# Mutating a minibinder against a DNA repair protein

The target is a Neisseriaceae protein bearing the DNA binding domain of 6-O-methylguanine DNA methyltransferase.

Target sequence: MHPKNHHLAYEILSAVSEIPFGKVATYGQIARLIGRDKNARLVGSVLRHAADYGNYPCHRVVNAAGRLVPGWAAQADLLRDEGVELKDETHICLKRYQWDC

Its site combines helical residues, including Y27, R41, L47, R48, H49, D52 and C58, with loop residues N63 and R67 through W72.

Starting binder sequence: SILARVERVSERMEKLVEKVPAALKKELREILEDHQSLLERFKAALAKGGREGKAEAAQLEQQLAFATFDLAGSVEEAVPGEYEEEIKALLQ

Structure prediction before any mutation:
Amino acid sequence: MHPKNHHLAYEILSAVSEIPFGKVATYGQIARLIGRDKNARLVGSVLRHAADYGNYPCHRVVNAAGRLVPGWAAQADLLRDEGVELKDETHICLKRYQWDC
Amino acid sequence: SILARVERVSERMEKLVEKVPAALKKELREILEDHQSLLERFKAALAKGGREGKAEAAQLEQQLAFATFDLAGSVEEAVPGEYEEEIKALLQ
Repeated sequence: MHPKNHHLAYEILSAVSEIPFGKVATYGQIARLIGRDKNARLVGSVLRHAADYGNYPCHRVVNAAGRLVPGWAAQADLLRDEGVELKDETHICLKRYQWDC
Repeated sequence: SILARVERVSERMEKLVEKVPAALKKELREILEDHQSLLERFKAALAKGGREGKAEAAQLEQQLAFATFDLAGSVEEAVPGEYEEEIKALLQ
């Protein structure tokens, strides 16, 4: 999502900010929460620009397999600091850590 | 180094954008240009150093990663399976 749709960006980021400490959500889960369930890629595009809107817990968003964002080394450490155990350096266990909303 | 890896990713993104069908190029160039702008800011933050420079660099690393992820996802969604090797190279 490019910044021209600020309302949509704030809806997505508001949903992301509600992910509890120590839990994760998938891109598809966030899309569903805001009524855009076929647009999971839209969530990723908004998270690319999250810093323009403030500080958001983007590290708590993973893909449908529980995979972390490639090339973002700090994400694993941020999740570990919240007590999230990783299955390996690139994945977490969704059954254990996915936000039940 | 992290900078060297991000620079290689930028080169791979550029090459992929050149390869894709013309219909996809406009959207992908926008993401590539955003990534290139973030990369210049990342270099500046690293050169600045200190607490402020390190904090800025960490945030820019996050943004760079999401931009790469967004570009790879756009290609995979539009033309599934056509650029598997290139996408693997972007995502390591």

This helical, 92-residue minibinder meets the site mainly through helices 2 and 3. Each design mutates the current lead, meaning the best binder so far. All complexes are modeled, and the binding outcomes drawn from them are predictions rather than measurements.

## Design 1: E27W

What happens when tryptophan replaces a glutamate on helix 2?

Prediction: E27W is expected to impair binding. Binder E27 forms a salt bridge with target R41, which a neutral ring cannot do. The mutant has no reliable placement on the target, so blaming the lost charge is only an inference.

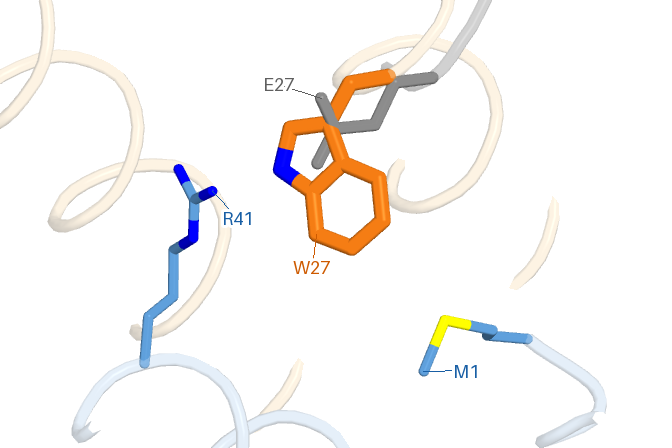
E27W beside target M1 and R41, with the old side chain gray, the new one orange and target residues blue. Here and below, any dashes link polar atoms that lie close in one sampled model; the discussion ignores those that don't recur across predictions.

## Design 2: Q59Y

How does tyrosine fare at position 59 on helix 3?

Prediction: Modeled binding is impaired. Binder Q59 rests against the small target A51. A rigid ring may be hard to accommodate there, but the mutant complex is too uncertain to tell.

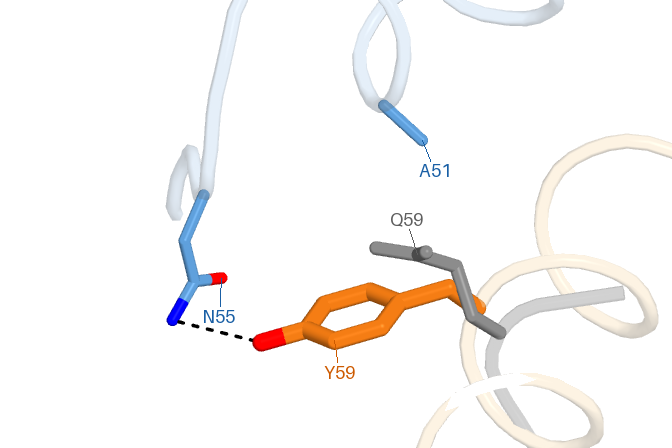
Q59Y with target A51 and N55.

## Design 3: F66I

What does exchanging a ring for a branched chain on helix 3 do?

Prediction: F66I leaves predicted binding about the same, and the starting binder remains the current lead. Binder F66 nestles among target Y27, L47, R48, C58, V69 and W72, a largely hydrophobic patch, whereas I66 reaches only L47, R48 and V69.

Binder F69 also shifts from target Y27 to N63, R67 and V69, and binder D70 loses its hydrogen bond to target S45. These gains and losses may cancel.

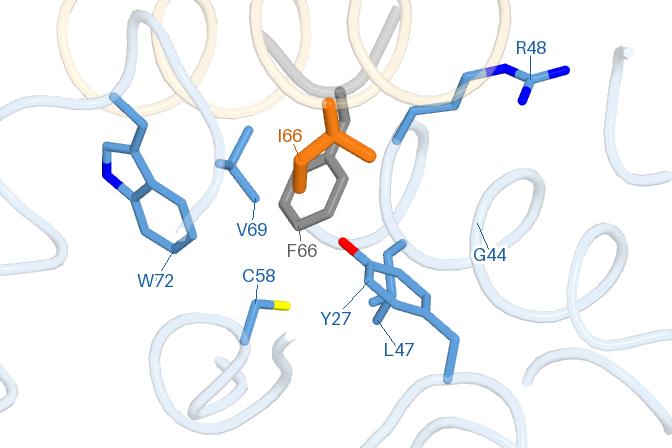
F66I among target Y27, L47, R48, C58, V69 and W72.

## Design 4: D34Q, Q62Y, F66L

What follows from neutralizing a helix 2 acid while changing two helix 3 residues?

Prediction: Together they are expected to impair binding severely. In the current lead, D34 pairs with the charge of target R48, Q62 touches target W72, and F66 occupies the hydrophobic patch. No dependable complex emerges, and no single mutation can be blamed.

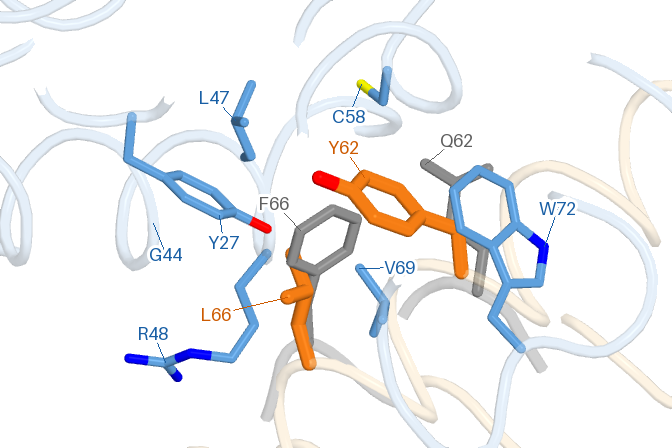
F66L and Q62Y near target L47, R48, V69 and W72.

## Design 5: F66W

How does a larger ring behave at binder position 66?

Prediction: Tryptophan is predicted to impair binding. Its fused rings may suit the patch around target L47 and V69 less well than phenylalanine does, though its contacts cannot be assigned with confidence.

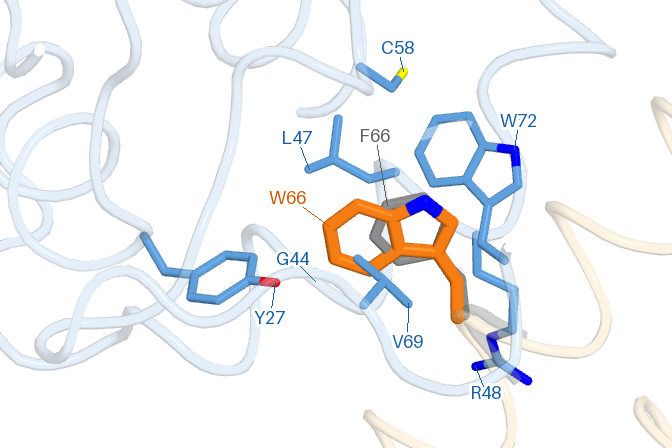
F66W with target Y27, L47, V69 and W72.

## Design 6: F66V

And what about a small side chain there?

Prediction: Valine greatly impairs computed binding. The binder finds no convincing placement. Since isoleucine is tolerated, valine, one carbon smaller, may fall short of the reach needed to engage target L47, R48 and V69.

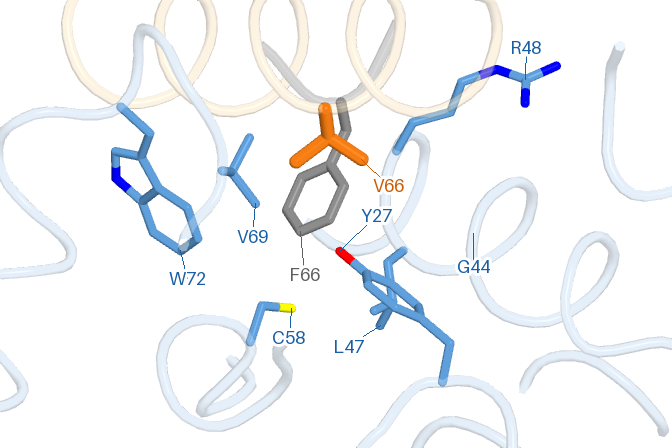
F66V with target L47, R48, V69 and W72.

## Design 7: Q62E

What is the effect of turning a helix 3 amide into an acid?

Prediction: Q62E is predicted to improve binding, and it enters the current lead. Both side chains lie against target W72. Glutamate keeps the shape of glutamine while adding a negative charge, but the contacts do not explain the gain.

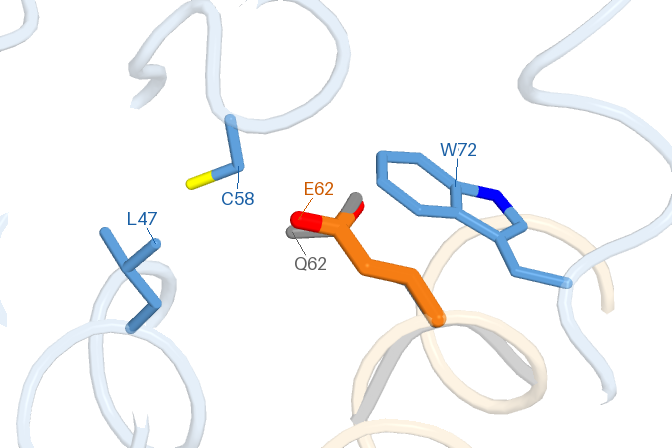
Q62E beside target L47, C58 and W72.

## Design 8: R5Y, Q63R, D70I

How do one mutation on helix 1 and two on helix 3 combine?

Prediction: Expected binding is heavily impaired. Binder R5 only grazes target G71, and binder Q63 brushes target R48 and A51. Binder D70, however, forms salt bridges with target R41 and R48 and a hydrogen bond with S45. Isoleucine can make none of these bonds, so D70I is a plausible cause, but it is not isolated and the new complex is uncertain.

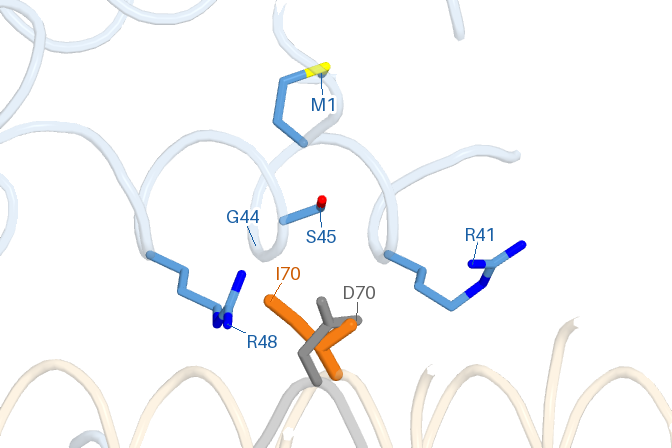
D70I near target R41, S45 and R48.

## Design 9: A65I, A67G, D70L

What if two alanines and an aspartate change along helix 3?

Prediction: The combination is predicted to impair binding sharply. Beforehand, binder A65 meets target G71 and W72, A67 meets target R48, and D70 bridges target R41 and R48. Afterward the binder sits differently, with I65 against target Y53, L70 against target N5 and L8, and G67 lacking a steady partner. Lost charge pairing, added bulk or glycine's weak helix preference could each contribute.

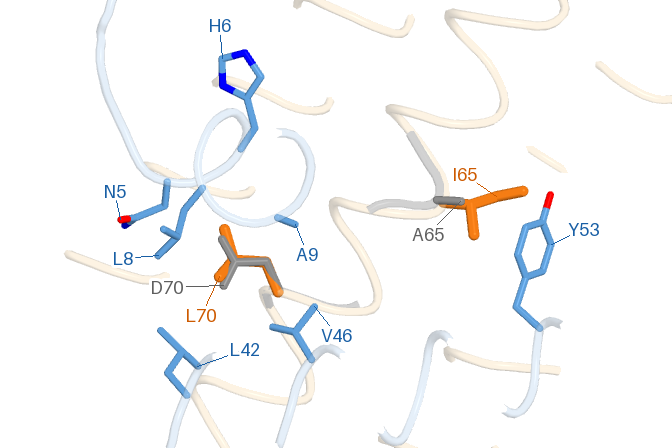
D70L and A65I near target N5, L8 and Y53, with the old binder laid onto the new pose.

## Design 10: E61L, L64M, F66I

What comes of combining I66 with two other helix 3 mutations?

Prediction: Modeled binding improves, and all three join Q62E in the current lead. Binder E61 gives up a hydrogen bond to the backbone of target A73, and neither L61 nor position 64 holds a lasting target contact. Binder I66 retains target L47, R48, V69 and W72 but loses C58.

On helix 2, binder D34 gains a hydrogen bond to target H49 and contact with R48, while binder E27 leans against target R41. On helix 3, A67 leaves target R48, F69 leaves target Y27, and D70 loses its salt bridge to target R41. A small resettling may underlie the gain, which cannot be credited to one mutation.

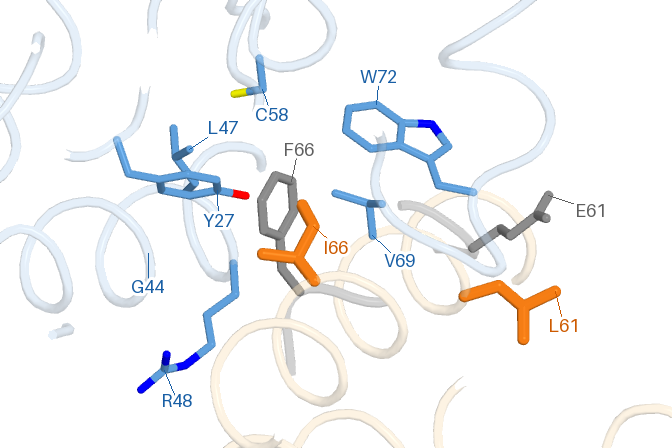
F66I and E61L with target L47, R48, C58, V69 and W72.

## Design 11: E27D, E62Q, G73E

How does redistributing the acids on helices 2 and 3 play out?

Prediction: These mutations are expected to improve binding, and the design becomes the current lead, with Q62 restored. Binder E73 makes a hydrogen bond to target N63, where glycine had no steady contact. The shorter D27 loses its salt bridge to target R41, as does binder E77. Binder Q62 still touches target W72, without the hydrogen bond E62 makes in design 10. The new bond may outweigh these losses, though G73E is not tested alone.

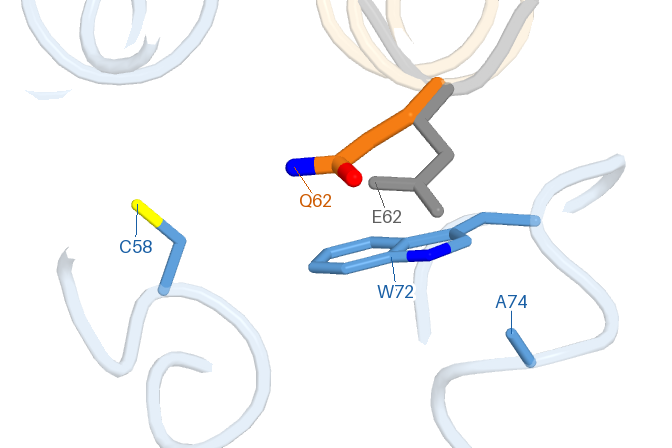
E62Q beside target C58, W72 and A74.

## Design 12: L91M

What does methionine do in place of leucine on helix 4?

Prediction: L91M impairs predicted binding. Both residues touch target P70, so the contacts offer no explanation. Possibly the more flexible methionine costs more to hold still.

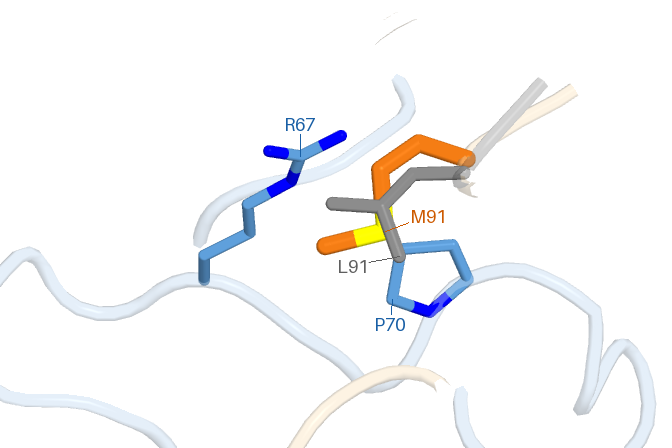
L91M near target R67 and P70.

## Design 13: I31W, R41K, E73Y

What happens when two aromatic residues and a lysine arrive together?

Prediction: Binding is predicted to be strongly impaired. In the current lead, I31 on helix 2 lies along target R48, binder R41 on the same helix pairs with target D52, and E73 bonds to target N63. Bulky rings and a shorter basic side chain could disturb these contacts, but the mutant cannot be placed reliably.

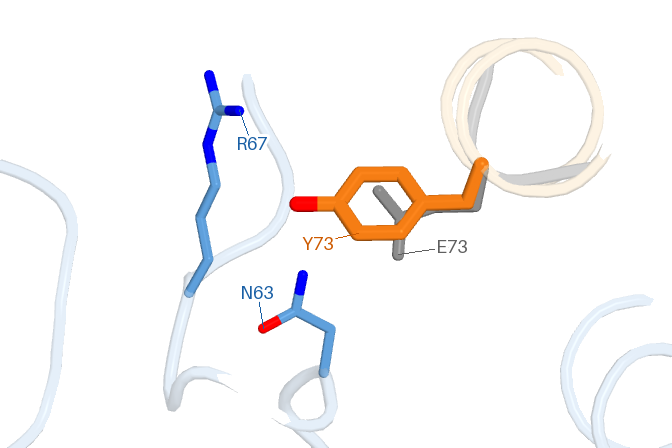
E73Y near target N63 and R67, with the variant laid onto the earlier design's pose.

## Design 14: D34W, R41K, D70Y

How does that lysine fare alongside rings at binder positions 34 and 70?

Prediction: This set greatly impairs modeled binding. Binder D34 and D70 both form salt bridges with target R48, and binder R41 forms one with target D52. Lysine keeps its charge while the rings remove both acids, which suggests R48 is left unpaired. No trustworthy complex is available to confirm this.

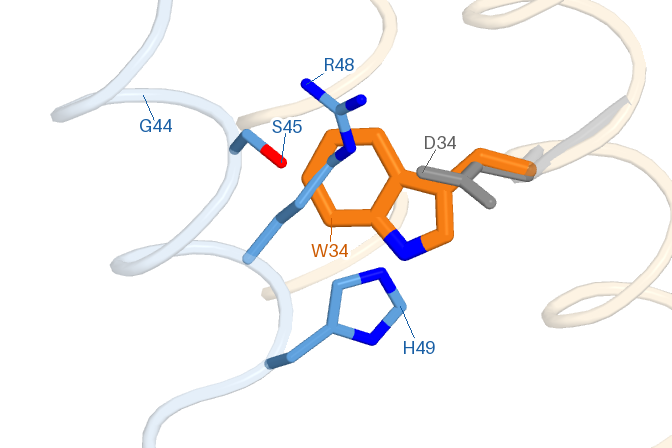
D34W near target S45, R48 and H49, with the variant laid onto the earlier design's pose.

## Design 15: I31K, Q62A, I66M

What results from lysine on helix 2 with alanine and methionine on helix 3?

Prediction: A large impairment of binding is expected. Binder A62 and M66 keep their predecessors' partners, but K31 loses the contact I31 has with target R48, and binder D34 loses its salt bridge to that arginine. Binder Q59 gains a hydrogen bond to the target G54 backbone, and D70 settles against target R48. Repulsion between the lysine and R48 is one possible cause.

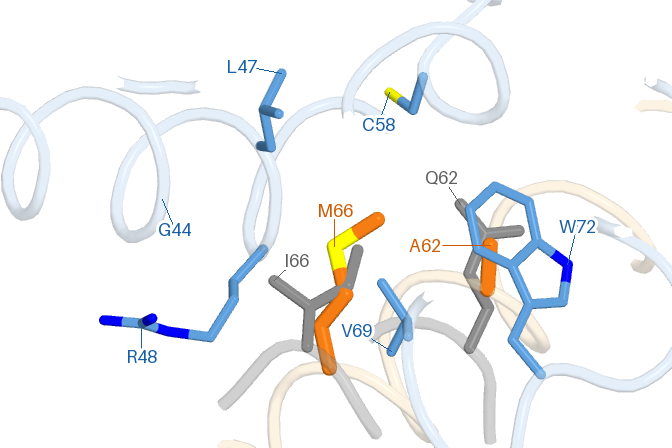
I66M and Q62A with target L47, R48, V69 and W72.

## Design 16: I66F

What if binder position 66 returns to phenylalanine?

Prediction: The reversal is predicted to impair binding severely. Binder I66 sits among target L47, R48, V69 and W72, while the F66 mutant has no well-defined placement. The two residues perform similarly in the starting binder, so the preference appears to depend on the mutations acquired since.

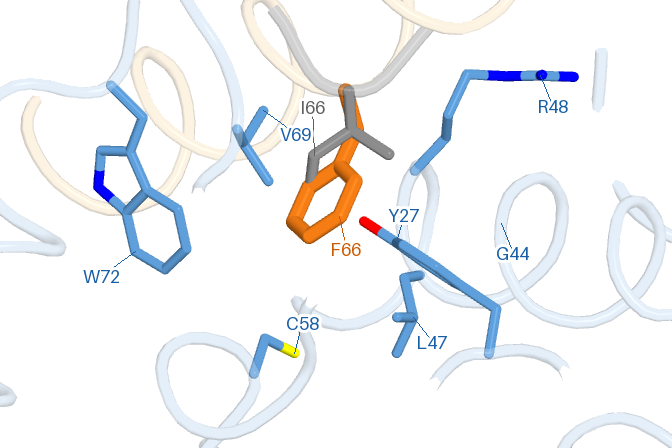
I66F among target L47, R48, V69 and W72.

## Design 17: I66W

How does tryptophan compare with isoleucine in this background?

Prediction: Computed binding is markedly impaired. Binder W66 keeps the partners of I66 and adds target Y27 and V61. Elsewhere, binder R41 loses its salt bridge to target D52, Q63 loses side-by-side contact with target R48, and F69 trades target R67 for Y27. The large ring may gain its own contacts at the expense of others.

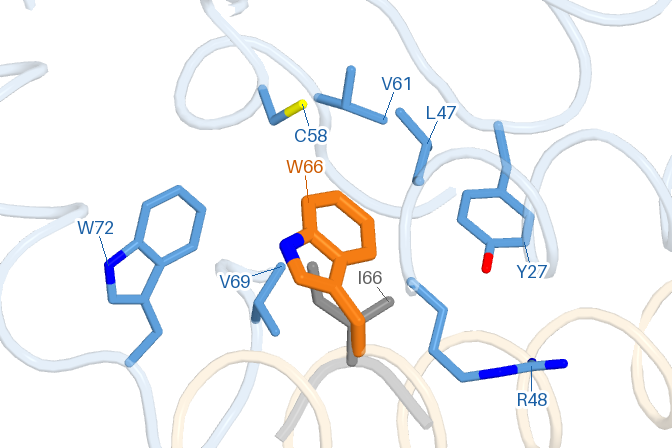
I66W with target Y27, L47, R48, V61, V69 and W72.

## Design 18: R41Q, F69N, L91R

What do polar replacements across helices 2, 3 and 4 bring?

Prediction: They are expected to impair binding substantially. Binder Q41 loses the salt bridge to target D52. Binder N69 hydrogen bonds to target Y27 and keeps V69 and P70, but lacks phenylalanine's contacts with N63 and R67. Binder R91 still touches target P70 while bringing a like charge close to target R67.

Binder D27 gains a salt bridge to target R41, but packing around target R48 and V69 thins. Lost coverage and charge repulsion may both matter.

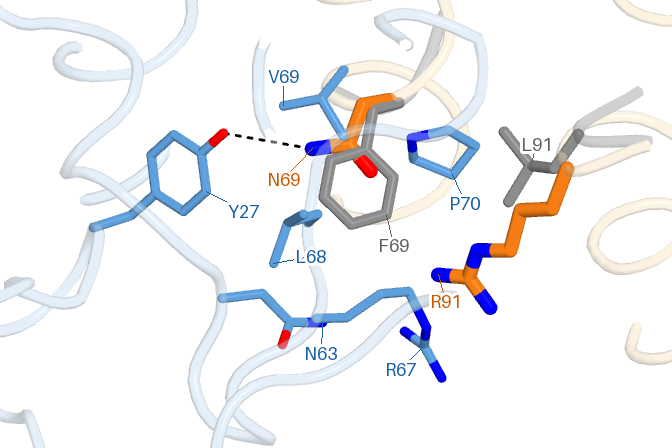
F69N and L91R near target Y27, N63, R67, V69 and P70.

## Design 19: D34E, I66F, F69D

How does F66 behave with a longer acid at binder position 34 and a new one at 69?

Prediction: The trio strongly impairs predicted binding. Binder E34 keeps the salt bridge to target R48 and adds a hydrogen bond to H49, while binder F66 adds target Y27 and C58. Binder D69 bonds to target Y27 and retains P70, but abandons N63, R67 and V69.

Binder A67 gains contact with target R48, while Q63 loses its bond to that residue's backbone and binder R41 parts from target D52. I66F alone is already costly, so the share of the other mutations is unclear.

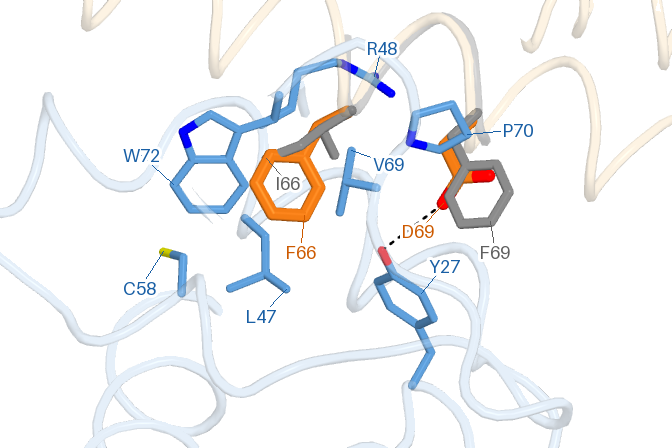
I66F and F69D with target Y27, L47, R48, V69, P70 and W72.

## The resulting binder

Design 11 is the best overall, with predicted binding far better than that of the starting binder. It carries E27D, E61L, L64M, F66I and G73E, and its interface is modeled with confidence.

Final sequence: SILARVERVSERMEKLVEKVPAALKKDLREILEDHQSLLERFKAALAKGGREGKAEAAQLLQQMAIATFDLAESVEEAVPGEYEEEIKALLQ

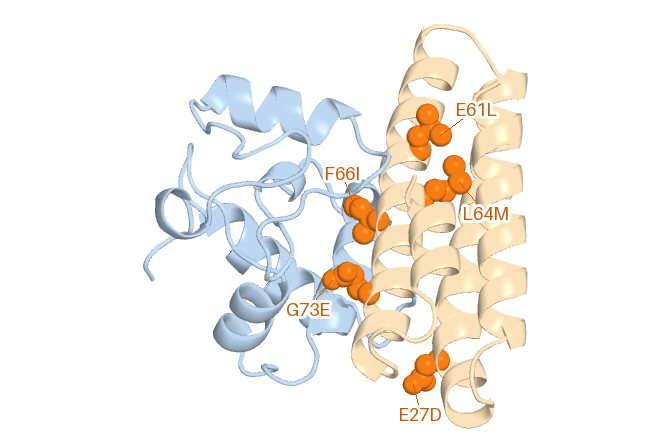
The whole final complex, with the target pale blue, the binder pale orange and side chains that differ from the start as orange spheres.

## What this target wants from a binder

The predictions favor a hydrophobic center on helix 3. Binder position 66 faces target L47, R48, V69 and W72, and isoleucine suits it best in the final background. Binder F69 covers the loop at target N63, R67, V69 and P70, the small A65 meets target G71 and W72, and L91 is preferred to methionine against target P70. Glutamine or glutamate at binder position 62 can lie against target W72.

Around this center, the favored designs offer complementary polar groups. Target R48 is surrounded by the binder's acidic D34 and D70, nonpolar I31 and backbone-bonding Q63. Binder R41 supplies a positive charge for target D52, and binder E73 a hydrogen bond for target N63. Support for these polar preferences comes from combined mutations, so it is less direct.

The predictions disfavor valine or tryptophan at binder position 66, phenylalanine there in the final background, and the rings tried at 27 and 59. They also disfavor combinations that remove the acids around target R48, make binder position 69 polar, or put positive charge beside target R48 or R67. A side chain that touches more of the target does not necessarily improve predicted binding.